Designing a Minibinder for Weissella AdcR

This site on the AdcR protein from Weissella poses a problem of mixed chemistry. Lysines stand among small and nonpolar residues on a helical surface, a neighboring strand presents a tryptophan, and a loop places an arginine beside several aspartates. A binder has to fit the nonpolar surface while accommodating both kinds of charge. All structures and binding effects here are computed estimates, and none has been tested by experiment.

Target sequence: MATEEYAEQLDHFLNDVRVMAENQREILLGESNSAITTTQGHVLMLLAQNGPQTNSELARALGVSGAAITKAMKGLAGEEDPMVNAIPDPDDGRVSRWSLTGLGISMASAHAQRHRETLAEYQNVFAVFTESDQTAISHFLTLVADRLHGDTDN

Starting 94-residue binder: SLMEKLLYEIETNKNPNMIFFALDEVIEEEFKKGLSEEELEEAAEFIEEFAEEYRESVLSEENFSEKDEEVLEDLDDAVEYFREFIEELIEELQ

Here is the predicted structure of the unmutated complex.
Amino acid sequence: MATEEYAEQLDHFLNDVRVMAENQREILLGESNSAITTTQGHVLMLLAQNGPQTNSELARALGVSGAAITKAMKGLAGEEDPMVNAIPDPDDGRVSRWSLTGLGISMASAHAQRHRETLAEYQNVFAVFTESDQTAISHFLTLVADRLHGDTDN
Amino acid sequence: SLMEKLLYEIETNKNPNMIFFALDEVIEEEFKKGLSEEELEEAAEFIEEFAEEYRESVLSEENFSEKDEEVLEDLDDAVEYFREFIEELIEELQ
Repeated sequence: MATEEYAEQLDHFLNDVRVMAENQREILLGESNSAITTTQGHVLMLLAQNGPQTNSELARALGVSGAAITKAMKGLAGEEDPMVNAIPDPDDGRVSRWSLTGLGISMASAHAQRHRETLAEYQNVFAVFTESDQTAISHFLTLVADRLHGDTDN
Repeated sequence: SLMEKLLYEIETNKNPNMIFFALDEVIEEEFKKGLSEEELEEAAEFIEEFAEEYRESVLSEENFSEKDEEVLEDLDDAVEYFREFIEELIEELQ
């Protein structure tokens, strides 16, 4: 089979993923949870695991900008039923720490469960392949991801 | 009255994230009651001026520390978020 056919297959696959992600992100979080983003879900999970954290700590843990954390927190600290609260750092009140509310804890658990279910589905797909093939697939994904990060950042 | 509410939140907090979160809520509440594009632009300008003054206040301290750097990073991140927030509200007026 020619390499050109594989390249076309990859191109179509990535386009399909892009189209599905615009809709499936909402589906993966559930209809009741469609208001939170993947970043917001990961923030809730980090706060559940590690307790109150600063913007800088969250940004470093997730590999996103501080502004992205600020935006995520505004959505999570929403008007009616906040999932997080800002509290001043006990040593320097100019620095915020974010803590979970009761709803935040529940949402962190729901997001963690959906994440586990998604990974289990990926495991089922890999299970049809040998360990050797799985290693080759992993290497392929790494190479493509490296190219995509370079293109996206530019 | 909007400006008075914004000034109150600034005077009661020294934490950039808490200040901007409070200002965001005030502006959202007033937006629901009816704010013009001009009033939103004035709020944006007010926030930029506050951020410049806050930055100068922090930078004027003799013993600039890692905590001061973190405060200025939080300030910058909050200002960037707030610009996007105001732009989104102006778009909703369309």

Substitutions are always in the binder. Each candidate is made from, and compared with, the current lead, which at first is the starting binder.

Problem. Binder loop residue N15 hydrogen-bonds to target S96 and the backbone of G93, R94 and V95, while E28 in helix 2 forms a salt bridge with target K74. Do N to K at position 15 and E to R at position 28 together reduce predicted binding?

Solution. Yes, they reduce it, and the lead stays. The candidate has no reliable modeled placement on the target. Both new positive charges may be repelled, by target R94 and K74, but their effects cannot be separated.

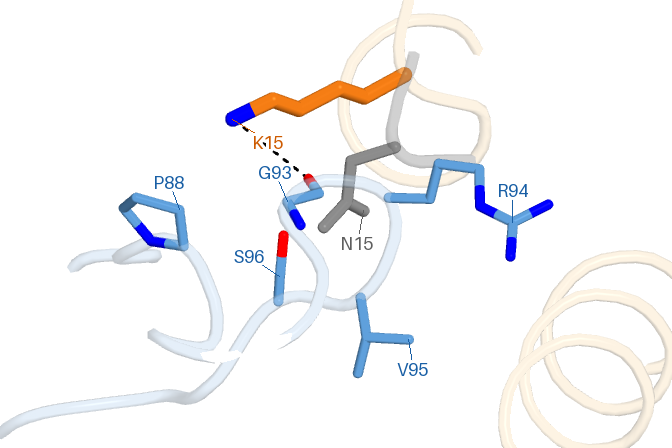
N to K at position 15 near target G93, R94, V95 and S96, with the old side chain gray, the new one orange and target residues blue. In every panel, a dashed line is a polar contact in that particular model; a bond that most other predictions lack is treated as absent in the text.

Problem. With N15 hydrogen-bonded to the same target loop and strand, does N to L at position 15 improve predicted binding, or is it a liability?

Solution. Neither; it is about neutral and is not kept. L15 packs against target A86, I87 and P88, and binder N17 picks up a hydrogen bond to S96. These contacts may offset the lost ones.

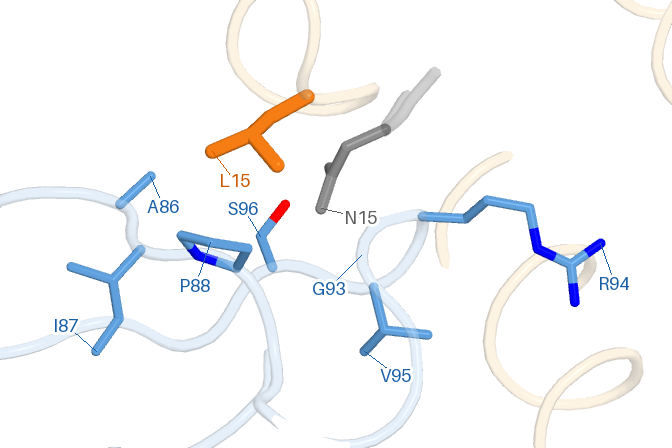
N to L at position 15, with target A86, I87, P88 and G93 through S96.

Problem. Binder N17 in helix 2 rests on target W98, and Y81 in helix 4 lies against target T70, K71 and K74. Explain what N to I at position 17 and Y to F at position 81 do to predicted binding.

Solution. They enhance it, and both enter the lead. I17 packs against target N55, while F81 keeps the tyrosine's partners. Shedding polar groups may make these positions cheaper to bury, though neither substitution can be credited alone.

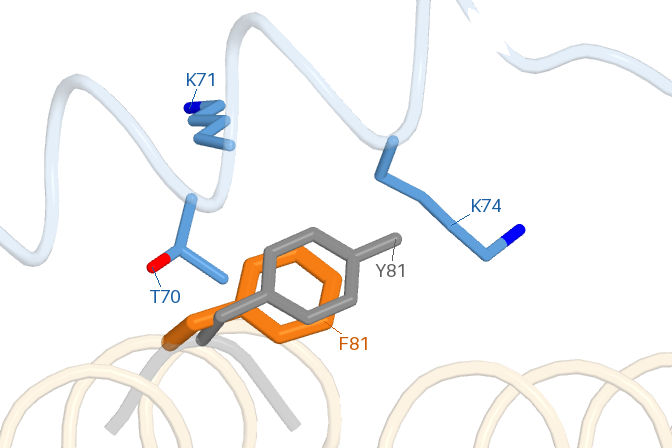
Y to F at position 81, with target T70, K71 and K74.

Problem. Binder E73 in helix 4 hydrogen-bonds to target S56. Does E to D at position 73 reduce predicted binding?

Solution. No, binding holds at about the same level, and the lead keeps E73. The shorter aspartate only grazes S56, which suggests that the hydrogen bond contributes little.

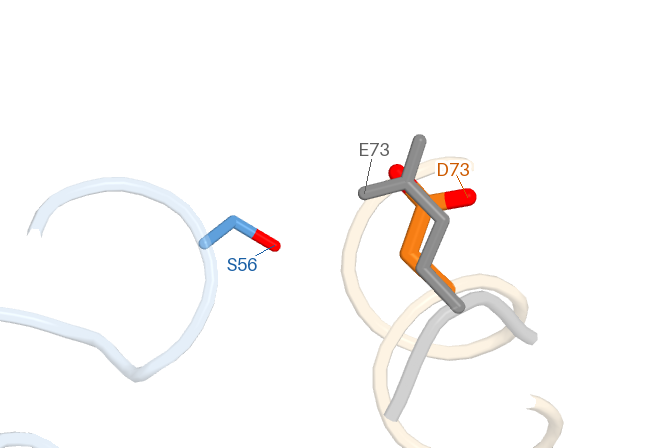
E to D at position 73, with target S56.

Problem. Binder E25 in helix 2 sits near the like charge of target E79. Does E to M at position 25 improve predicted binding, or is it a liability?

Solution. It improves binding and joins the lead. M25 has no steady partner in this model, but binder I17 gains packing against target S96 and W98. Removing this long acidic side chain may ease repulsion from E79 and let the helix settle.

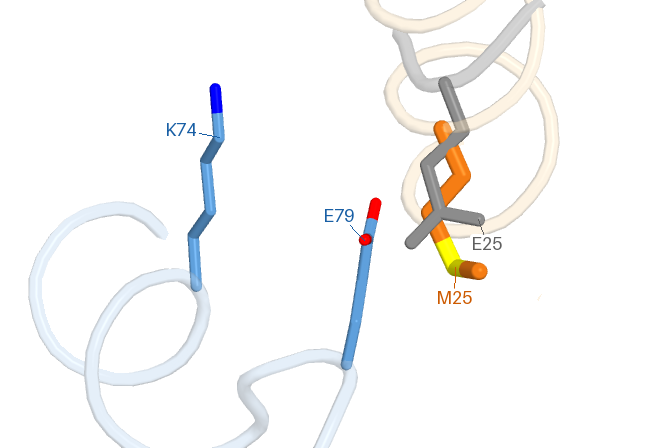
E to M at position 25, with target K74 and E79.

Problem. Binder K67 in helix 4 brushes the target loop at D89, D91, D92, R94 and V95. Explain what K to Y at position 67 does to predicted binding.

Solution. It impairs binding severely and is dropped. Y67 hydrogen-bonds to target D91 and packs against D91 and D92, but binder I17 loses target S96, and M18 loses I87 and P88. The lysine's charge probably complements the acidic loop even without close contact, and the ring may also shift the binder.

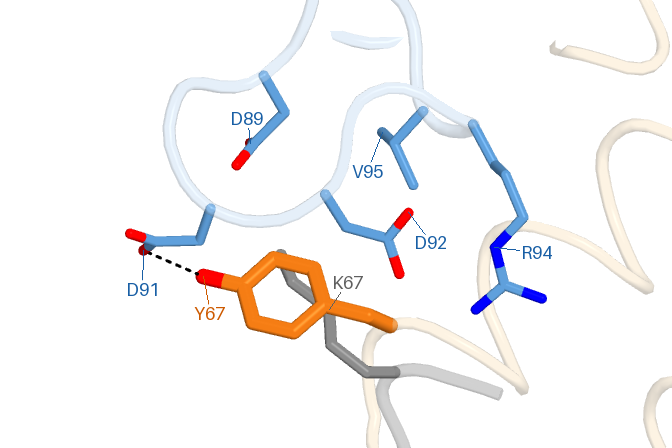
K to Y at position 67, with target D89, D91, D92, R94 and V95.

Problem. Binder L59 in helix 3 has no lasting contact with the target. Does L to E at position 59 reduce predicted binding?

Solution. No, binding holds, and the lead is unchanged. E59 also stays clear of the target, which probably explains why the added charge is tolerated.

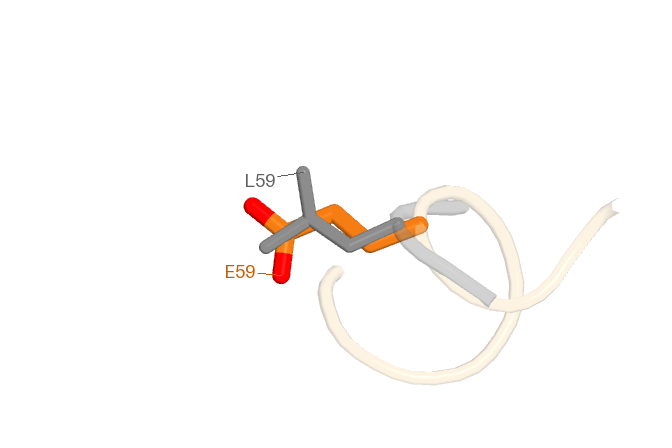
L to E at position 59, with no target residue near enough to draw.

Problem. Binder D24 in helix 2 packs against target K74 and forms a salt bridge with it. Does D to W at position 24 improve predicted binding, or is it a liability?

Solution. Neither; it is roughly neutral and is not kept. W24 still lies against K74, and binder F21 gains target A77, but the salt bridges from binder E28 to K74 and E88 to K71 disappear. Gains and losses may cancel as the interface accommodates the large ring.

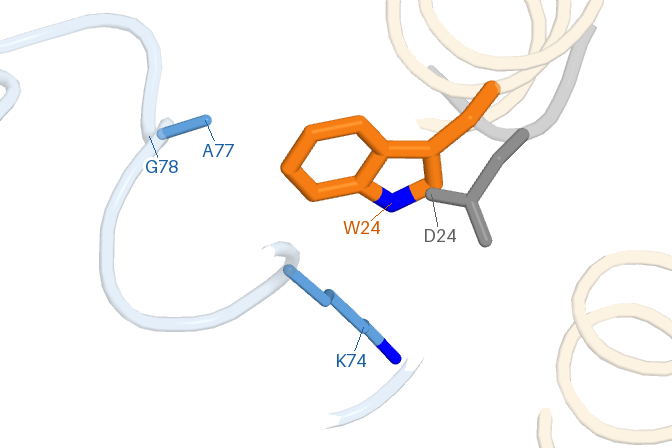
D to W at position 24, with target K74, A77 and G78.

Problem. Binder D68 in helix 4 forms a salt bridge with target R94. Explain what D to N at position 68 does to predicted binding.

Solution. It impairs binding, so D68 stays. N68 makes only glancing contact with R94, which pairs with binder E61 instead. Asparagine is close to aspartate in size, so the missing charge is the likely cause.

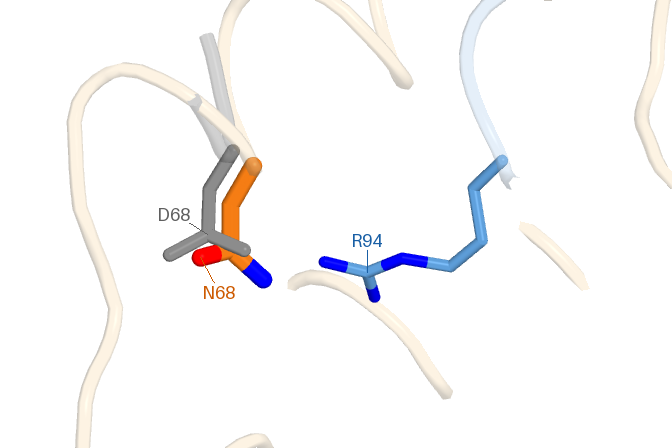
D to N at position 68, with target R94.

Problem. Starting again from D68 paired with target R94, does D to I at position 68 reduce predicted binding?

Solution. Yes, it reduces it greatly, and the lead stands. The modeled binder no longer has a dependable position on the target. Isoleucine offers the arginine neither a charge nor a hydrogen bond, which may be why it fares even worse than asparagine.

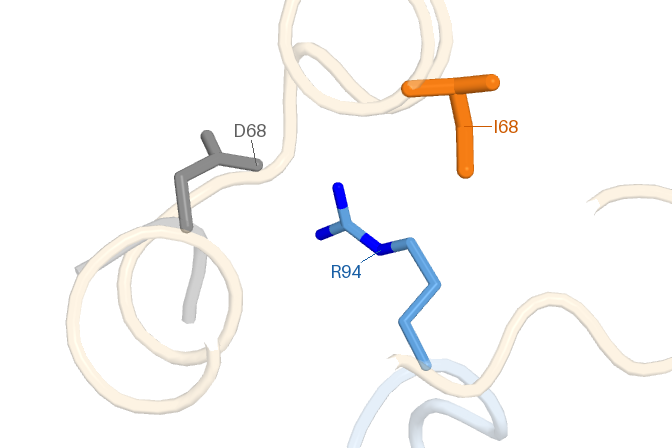
D to I at position 68, with the candidate laid onto the lead's pose beside target R94.

Problem. The lead still has D24 in a salt bridge with target K74. Does D to A at position 24 improve predicted binding, or is it a liability?

Solution. It improves binding and is carried forward. A24 makes no steady contact in this model, while binder F21 gains target A77 and loses T70. With the tryptophan result, this suggests the salt bridge is dispensable. Alanine favors helices and may allow a better fit, although the contacts do not settle the reason.

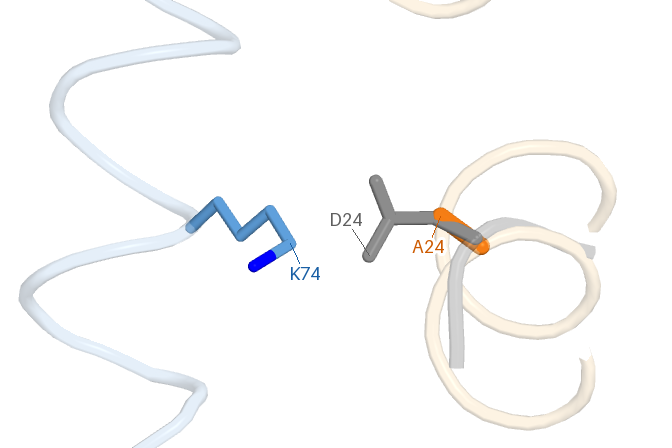
D to A at position 24, with target K74.

Problem. Binder N15 now hydrogen-bonds to target S96 and the G93 backbone, and packs against R94 and S96. Explain what N to G at position 15 does to predicted binding.

Solution. It leaves binding essentially unchanged, and N15 is retained. G15 hardly reaches target R94, but binder K14 moves from target P88 to G93 and R94. As with leucine, the binder loop seems able to find alternative contacts.

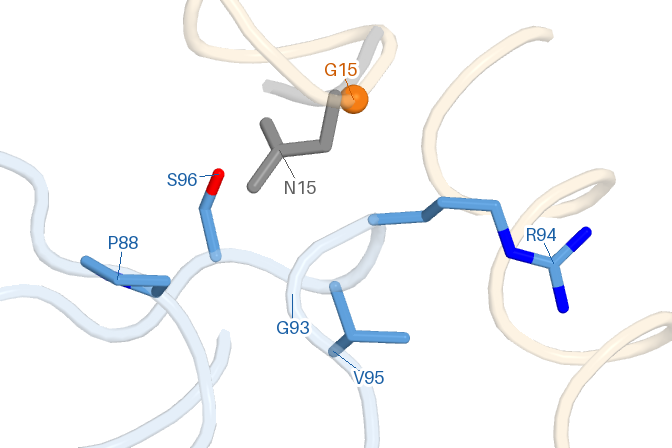
N to G at position 15, with target P88 and G93 through S96.

Problem. Binder loop residue K14 rests on target P88, and M25 now touches target G78. Do K to F at position 14 and M to W at position 25 together reduce predicted binding?

Solution. Yes, they reduce it sharply, and neither is kept. F14 packs against target P88 and G93, and W25 against A77, G78 and E79, but binder N15 and I17 lose their packing on S96. The added bulk may disturb the fit, though either substitution could be responsible.

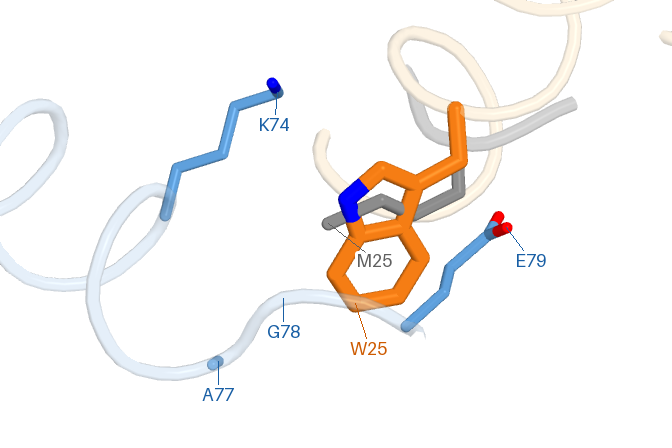
M to W at position 25, with target K74, A77, G78 and E79.

Problem. Binder F21 in helix 2 packs against target M73, K74, A77 and W98. Does F to I at position 21 improve predicted binding, or is it a liability?

Solution. It improves binding, and this candidate becomes the current lead. I21 exchanges target A77 for T70 and keeps the other partners, while binder M18 gains A86 and W98. The smaller hydrophobic side chain may let the helix nestle into this patch.

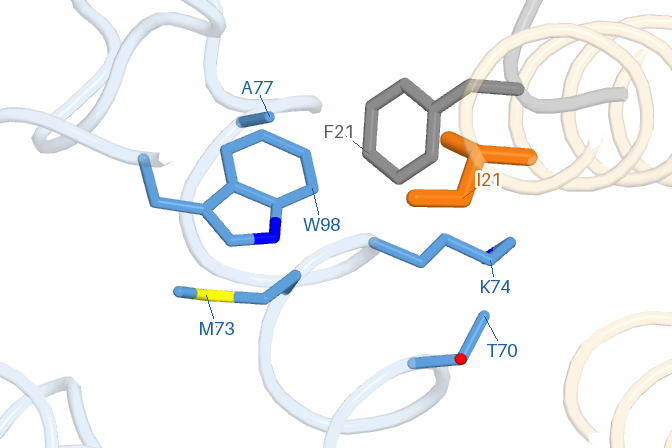
F to I at position 21, with target T70, M73, K74, A77 and W98.

Problem. Binder E70 in helix 4 lightly touches target T54 and V95. Explain what E to L at position 70 does to predicted binding.

Solution. It leaves binding about the same and is not adopted. L70 finds no stable partner, so the position appears to be peripheral.

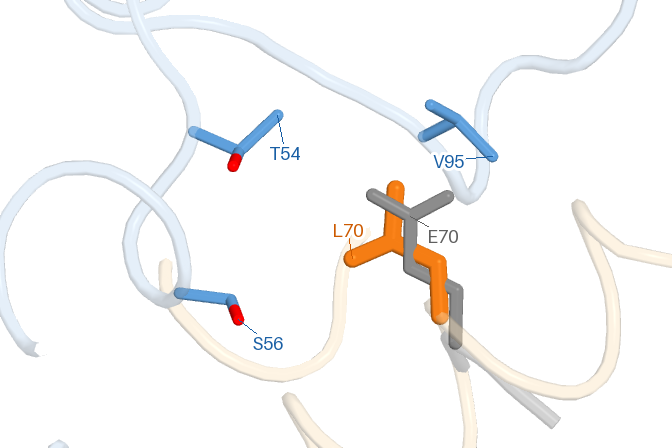
E to L at position 70, with target T54, S56 and V95.

Problem. Binder M25 now lies against target K74 and G78. Does M to D at position 25 reduce predicted binding?

Solution. No, binding holds, and the lead keeps M25. D25 forms a salt bridge with K74, which may compensate for the lost packing. An acid is therefore tolerated here, perhaps because aspartate is shorter than the original glutamate or because the neighboring D24 is gone.

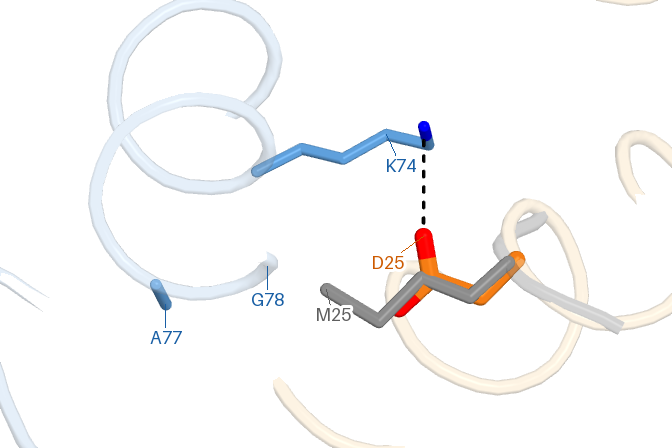
M to D at position 25, with target K74, A77 and G78.

The best design carries N to I at position 17, F to I at position 21, D to A at position 24, E to M at position 25 and Y to F at position 81. Its predicted binding is far better than that of the starting binder, and its interface is modeled with confidence.

Final sequence: SLMEKLLYEIETNKNPIMIFIALAMVIEEEFKKGLSEEELEEAAEFIEEFAEEYRESVLSEENFSEKDEEVLEDLDDAVEFFREFIEELIEELQ

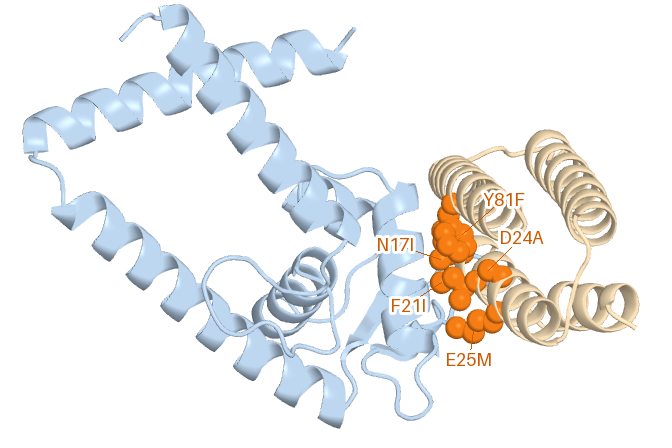
The whole final complex, with the target pale blue, the binder pale orange and side chains that differ from the start as orange spheres.

The predictions favor a nonpolar center built from two binder helices. Helix 2 places I21 against target T70, M73, K74 and W98, with M18 on A86 and W98 and I17 on N55. Helix 4 lays F81 across target A67, T70, K71 and K74. Isoleucine is preferred to phenylalanine at position 21, while I17 and F81 are supported only as a pair. Position 24 does best with alanine, and position 25 accepts methionine or, in the final background, aspartate.

Around that center, the models favor an acid at binder position 68 for target R94 and a lysine at 67 for the acidic loop around D89. Binder E28 and E88 also pair with target K74 and K71, though neither is tested alone. Positions 15, 59, 70 and 73 tolerate the single substitutions tried. The changes to avoid, on these predictions, are neutralizing position 68, putting tyrosine at 67, combining positive charges at 15 and 28, and combining large aromatic rings at 14 and 25.